Variants of an antibody Fv against a Dabb family protein

The target was a Dabb family protein from Actinomycetes, possibly a single domain of it. Its site combined a helical surface, an adjoining loop and a strand, with many charged side chains.

Target sequence: MIRHVVLFKFKPGIDWNDPRALAAERTAAKVGTEVPQLRDWRYGRNLSTRDIAYDFLVDGLLNDMEDVEKYLVHPFHQDAIRQWREISDWVIVDVEV

Starting Fv: VH: QVQLQESGPGLVKPSETLSLTCTVSGFSITFQFWHWVRQAPGKGLEWLGVIWMEADTTYNTPFTSRLTISVDTSKNQFSLKLSSVTAADTAVYYCARMLFTYFDHWGQGTLVTVSS VL: EIVLTQSPDFQSVTPKEKVTITCRASQSIDDSLHWYQQKPDQSPKLLIKHASILVSGIPSRFSGSGSGTDFTLTINSLEAEDAATYYCQQKYKSPITFGQGTKLEIK

Computed backbone of the complex, before any changes:
């Protein structure tokens, strides 16, 4: 199986008081029930005060890389990414588990 | 430990509003996907709609003009209102929790009869 | 809307026999199909998720298979308590839909 992890970092001047950040969080939460290839879906805000910490996590479990591709092109995921790109940058890792 | 229980009037007159409440125990209602599903006597299961984040709703197309789903977080409850009912709305009504794409918890169901 | 068609609608069965129920989707839904058991006057109970994953606490005589459009629920050695109606369900695409149900009765 593949574990797909994304770490989001807010652009300068953005924090959780911004209405766009709240909307993006709500959309990310729905991804787990809207994208049928996901076998597990976790998300959450950063609690660390370290300078290297990112701001938000999503963590999805998928069967294989073919299902990762289906997830990436899914219209609901595309809508989620559009919202997050407005307020953040991110890094990803896909690992076999 | 998670339990759902439907409550409300079992009899509703035609053209009136059907109103049901689901009480959730053993788990917080927040950050979950709460659905209503119904089953007419002798028939199959029909999805009605979902509420998320206390306000985000999606309704099955036939019900978009008549259905309202809402949440009361202080009572750990969510509710269904179906307006302008007819005999065709006679069914057992279930509340259910969705985990990912499947329903992992169901209420006991409550029969609502619409008298003609 | 994705239509799920179950077969058969009804089956009279003998204990200890193997029973097979099918669900056909009107379009590919990959493995995003789930199976429920509903006994008389009870709510549905999840048996199998993602076509083939047995839910914790469900007896191992139940199994599921299939991908794409054709899915099968199998009861390998039927017990009297398995007399129920069985439903398949999808949320590959909204709206959520169920099959019409398959009723199993004991002879």

All structures and shifts in binding were computed, and none was measured. Numbering is sequential along each chain. Binder residues carry the prefix VH or VL, and unprefixed residues belong to the target.

In the starting model, VH Phe33, VH Trp52 and VH Met53 lay against the helical stretch from Arg26 to Thr33, while VH Phe100 reached Asp40 and Trp41. VL Asp30, VL Asp31 and VL Lys91 formed salt bridges with Lys70, Arg39 and Glu34, respectively.

Trial 1. VH M53E/A55D outperformed the start in silico and became the running best. VH Glu53 only grazed Arg26, against which the methionine had packed, but VH Asp55 formed a salt bridge with that arginine, whereas the alanine had made no steady contact. The new charge pair may have outweighed the lost packing.

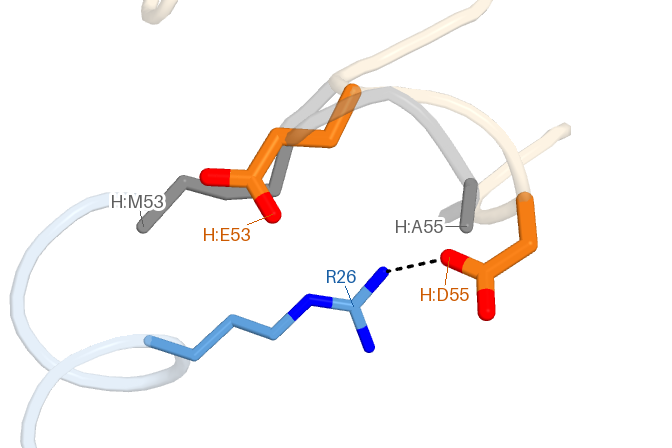
VH M53E/A55D beside Arg26, with old side chains in gray, new ones in orange and target residues in blue. Each close-up shows one of several predicted models, with close polar atoms joined by dashes; the description keeps to bonds found in a majority of the models.

Trial 2. With VL D31T/K91S, computed binding went down sharply. VL Asp31 had paired with Arg39 and hydrogen-bonded to Asn63, while VL Lys91 had paired with Glu34 and hydrogen-bonded to Thr33. The variant could not be placed reliably, plausibly because short, neutral side chains could replace neither salt bridge.

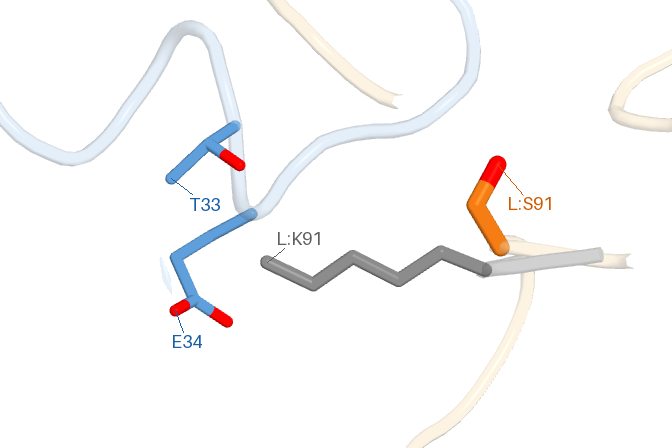
VL K91S near Thr33 and Glu34, with the variant laid onto the earlier design's pose.

Trial 3. VH W52H/F100L was predicted to be beneficial and was carried forward. VH His52 merely brushed Arg26, Ala29 and Lys30, which the tryptophan had covered. VH Leu100 kept the phenylalanine's contact with Asp40, gave up Trp41 and a backbone hydrogen bond to Thr33, and gained Gly32 and Arg39. Leucine may have fitted better between helix and strand, although neither change was tested alone.

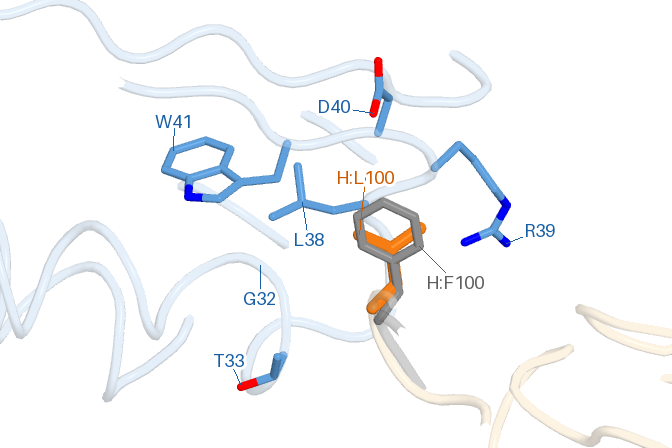
VH F100L among Gly32, Thr33, Arg39, Asp40 and Trp41.

Trial 4. VH D55W/D56V greatly underperformed the running best in silico. VH Asp55 had formed a salt bridge with Arg26, and VH Asp56 another with Lys30. No dependable complex emerged, but two hydrophobic replacements would have deprived this basic patch of its acidic partners.

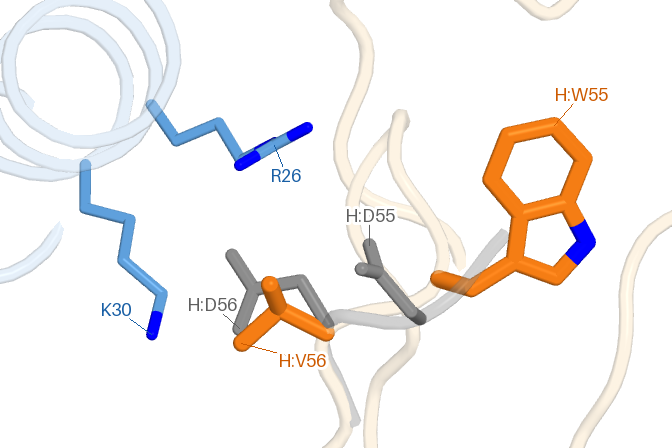
VH D55W/D56V beside Arg26 and Lys30.

Trial 5. VH F33E/L100I was predicted to be strongly deleterious. VH Phe33 had rested on Lys30 and Thr33, and VH Leu100 on Gly32, Arg39 and Asp40; the new contacts were uncertain. Losing the aromatic face, moving a side-chain branch closer to the backbone, or both could have spoiled the fit.

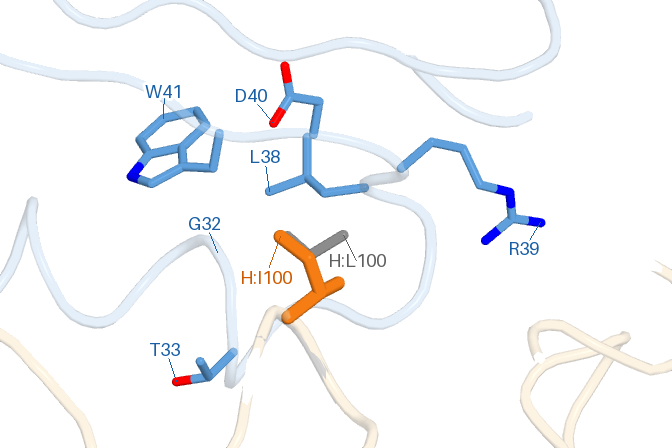
VH L100I among Gly32, Thr33, Arg39, Asp40 and Trp41.

Trial 6. Computed binding fell steeply with VH L100N and VL K93S, and the model settled on no trustworthy arrangement. VL Lys93 had made no lasting target contact, so the likelier cause was polar asparagine replacing the leucine that had packed against Gly32, Arg39 and Asp40.

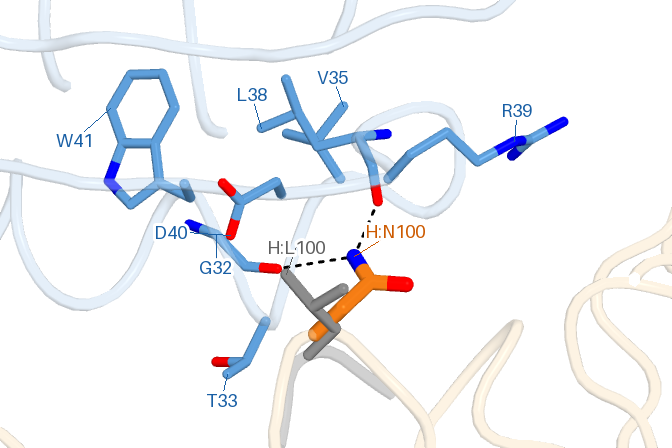
VH L100N near Gly32, Val35, Arg39 and Asp40.

Trial 7. VH F33H with VL K91Y was predicted to diminish binding greatly. The variant's position on the target was unresolved. Histidine would offer Lys30 and Thr33 a smaller, more polar ring, and tyrosine could not reproduce the lysine's salt bridge with Glu34, so either change might have been responsible.

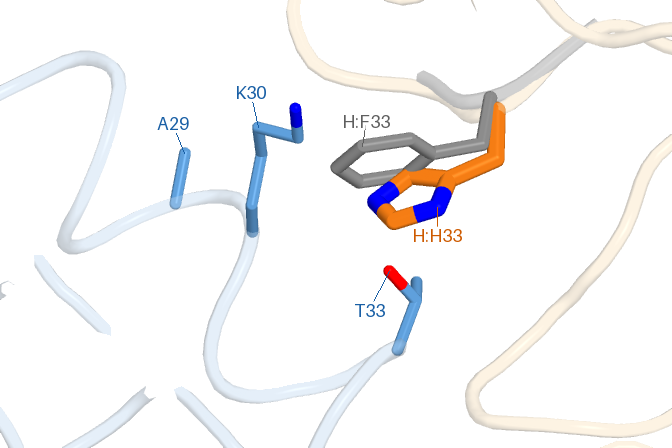
VH F33H near Ala29, Lys30 and Thr33, with the variant superimposed on the earlier design's pose.

Trial 8. VH H52F with VL I53D was predicted to boost binding, and this variant became the running best. VH Phe52 packed against Arg26, Ala29 and Lys30, which histidine had only skimmed, and VH Phe31 settled onto Glu25, Ala29 and Tyr43. VL position 53 made no steady contact before or after. The broader aromatic packing apparently outweighed losses that included the VH Asp55 salt bridge and a hydrogen bond from VL His50 to Arg39.

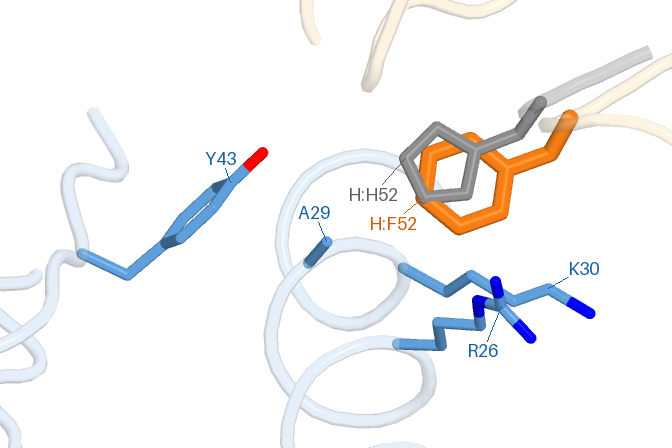
VH H52F beside Arg26, Ala29, Lys30 and Tyr43.

Trial 9. VH F31S/L100K underperformed by a wide margin in silico. VH Phe31 had covered Glu25, Arg26, Ala29 and Tyr43, whereas serine scarcely reached Tyr43. VH Lys100 gained a salt bridge with Asp40 but lost the Gly32 contact and the backbone hydrogen bond to Thr33, which had returned in the running best. The added charge pair evidently did not repay these losses.

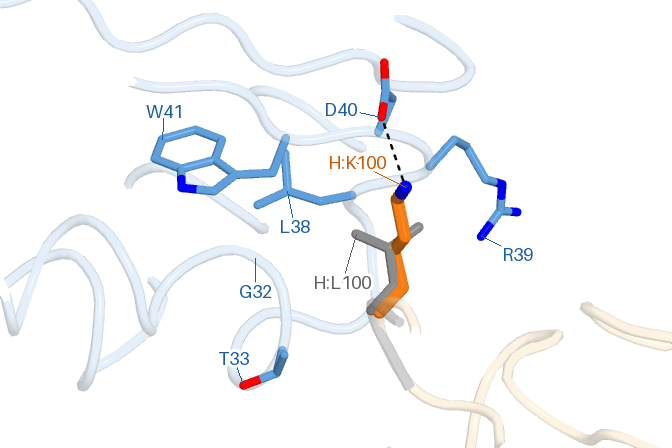
VH L100K among Gly32, Thr33, Arg39 and Asp40.

Trial 10. With VL D31S/H50I, computed binding went down. VL Ile50 still leaned on Arg39, as histidine had, but VL Ser31 lost the aspartate's salt bridge to it. Hydrogen bonding to Thr33 also thinned. Packing alone seemed to serve Arg39 less well than packing combined with an opposite charge.

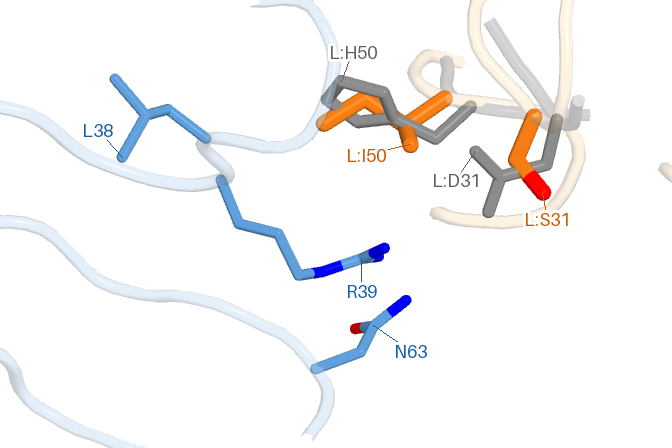
VL D31S/H50I beside Leu38, Arg39 and Asn63.

Trial 11. VH F52T/D56K was predicted to be highly deleterious. The small VH Thr52 kept contact with Lys30 but lost Arg26 and Ala29. VH Lys56 made no stable contact, possibly repelled by Lys30, the aspartate's former partner. VH Glu54 formed new salt bridges with Arg26 and Lys30 without rescuing the variant.

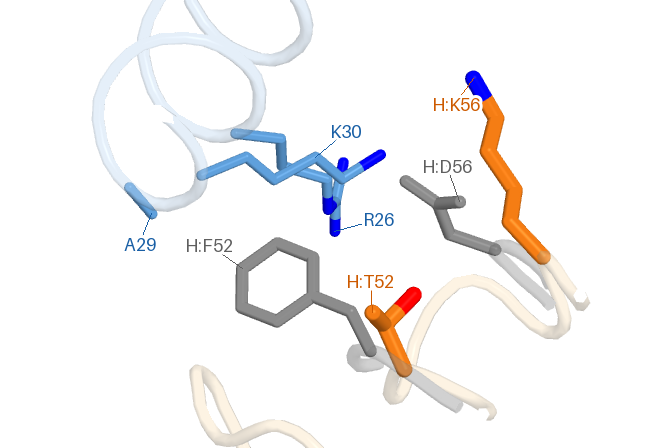
VH F52T/D56K beside Arg26, Ala29 and Lys30.

Trial 12. VH F52H with VL K93S underperformed in silico. Histidine again made only glancing contact with the helix, and VH Phe31 lost Glu25, Ala29 and Tyr43, although VH Asp55 regained its salt bridge. Neither residue at VL position 93 engaged the target, which pointed to VH position 52 as the probable cause.

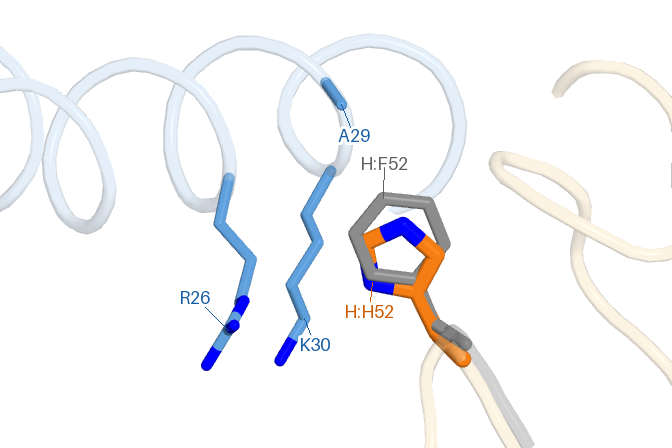
VH F52H beside Arg26, Ala29 and Lys30.

Trial 13. VH F31R/F52H was predicted to be roughly neutral. Both positions surrendered packing on the helix, but VH Arg31 lay against Tyr43 and hydrogen-bonded to its backbone, while VH Asp55 paired with Arg26. Comparison with trial 12 suggested that arginine offset the cost of histidine. The running best was retained.

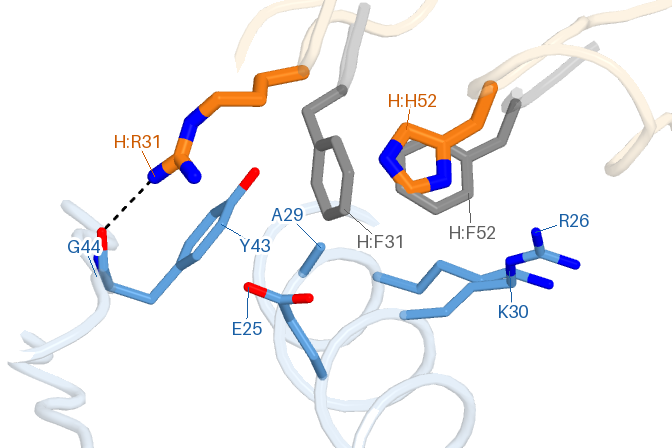
VH F31R/F52H near Glu25, Arg26, Ala29, Lys30 and Tyr43.

Trial 14. VH F33T with VL K91S sent computed binding far down. VH Thr33 still touched the target's Thr33 but no longer reached Lys30. VL Ser91 kept neither the lysine's hydrogen bonds to Thr33 nor its salt bridge with Glu34. Both replacements appeared too short to hold this end of the helix.

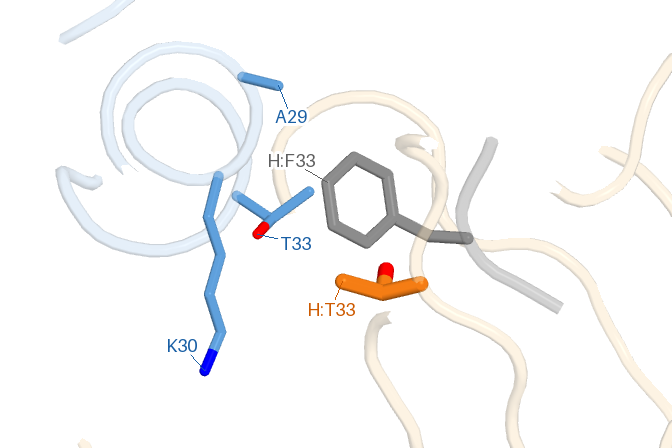
VH F33T beside the target's Ala29, Lys30 and Thr33.

Trial 15. VL D30I/Y92R was predicted to diminish binding severely. VL Ile30 lost the salt bridge with Lys70 and only grazed Gln37, while VL Arg92 lay on Pro36 as tyrosine had. Removing an acid and adding a base may have made this surface less suited to Lys70.

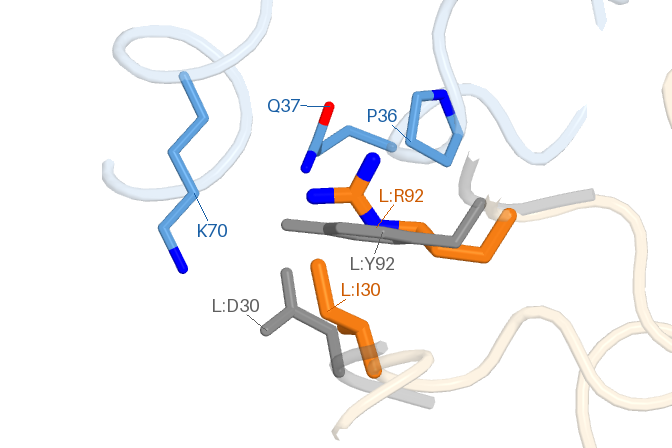
VL D30I/Y92R near Pro36, Gln37 and Lys70.

Trial 16. Computed binding dropped heavily with VH M98H/L100N. VH His98 packed against Thr33, which methionine had hardly reached. VH Asn100 exchanged the leucine's packing and its backbone bond to Thr33 for a hydrogen bond to the Arg39 backbone. As in trial 6, an amide seemed a poor substitute for nonpolar bulk.

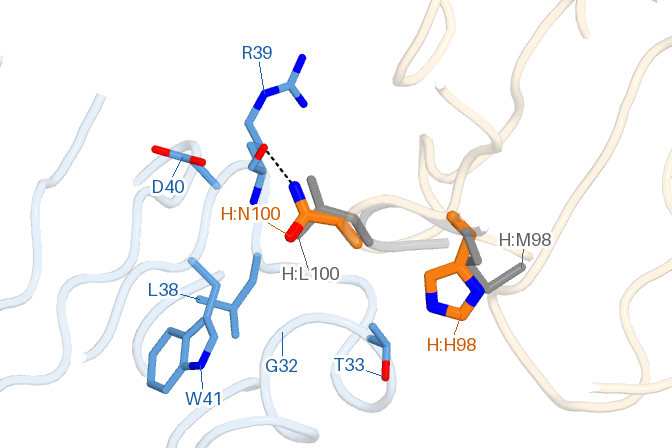
VH M98H/L100N among Gly32, Thr33, Arg39 and Asp40.

Trial 17. VH F52G with VL H50E greatly underperformed in silico and yielded no reliable complex. Glycine removed the ring that had covered Arg26, Ala29 and Lys30, and may have loosened the loop. Glutamate might have suited Arg39, where histidine had packed, but its effect could not be separated.

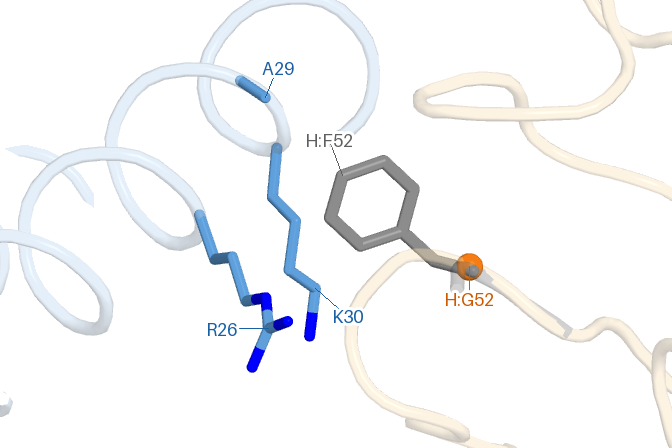
VH F52G near Arg26, Ala29 and Lys30, with the variant overlaid on the earlier design's pose.

Trial 18. VH L100I with VL H50A was predicted to be deleterious. VL Ala50 still touched Arg39, but VH Ile100 rested on Asp40 and Trp41, losing Gly32, Arg39 and the backbone hydrogen bond to Thr33. Because leucine and isoleucine are isomers, the shift suggested that shape mattered as well as hydrophobicity.

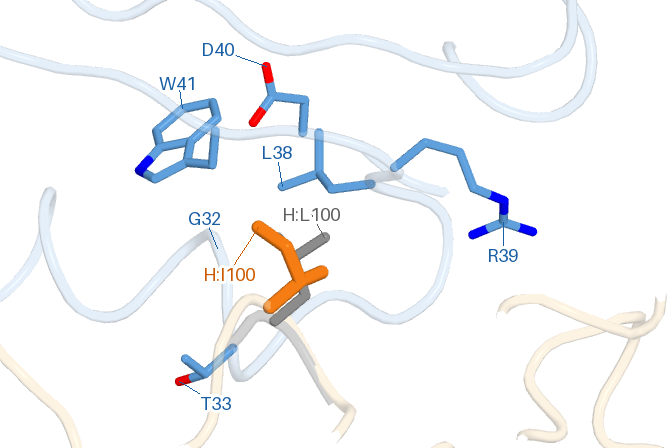
VH L100I among Gly32, Thr33, Arg39, Asp40 and Trp41.

The best design overall came from trial 8 and carried VH W52F/M53E/A55D/F100L and VL I53D. It far outperformed the start in silico, and its interface was modelled with confidence.

Final Fv: VH: QVQLQESGPGLVKPSETLSLTCTVSGFSITFQFWHWVRQAPGKGLEWLGVIFEEDDTTYNTPFTSRLTISVDTSKNQFSLKLSSVTAADTAVYYCARMLLTYFDHWGQGTLVTVSS VL: EIVLTQSPDFQSVTPKEKVTITCRASQSIDDSLHWYQQKPDQSPKLLIKHASDLVSGIPSRFSGSGSGTDFTLTINSLEAEDAATYYCQQKYKSPITFGQGTKLEIK

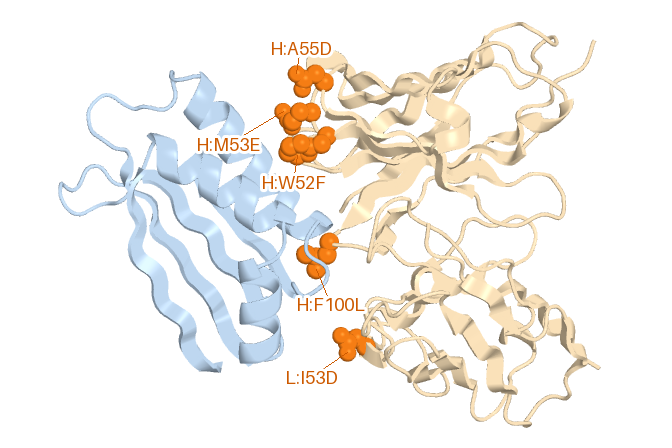
The whole final complex, with the target in pale blue, the binder in pale orange and side chains that differ from the start as orange spheres.

Because changes came in pairs, preferences at single positions remained inferences. The predictions favored phenylalanines at VH positions 31, 33 and 52 to cover the helical surface and Tyr43, although VH Arg31 with VH His52 served about equally well. They favored leucine at VH position 100, against Gly32, Arg39 and Asp40, with further packing from VL His50 on Arg39 and VL Tyr92 on Pro36.

Around this packing, they favored complementary charges: VH Asp56 for Lys30, VL Asp30 for Lys70, VL Asp31 for Arg39, and VL Lys91 for Glu34, with hydrogen bonds to Thr33. They disfavored variants that replaced the aromatic rings with small side chains, neutralized or reversed those charges, or put a polar, charged or beta-branched residue at VH position 100.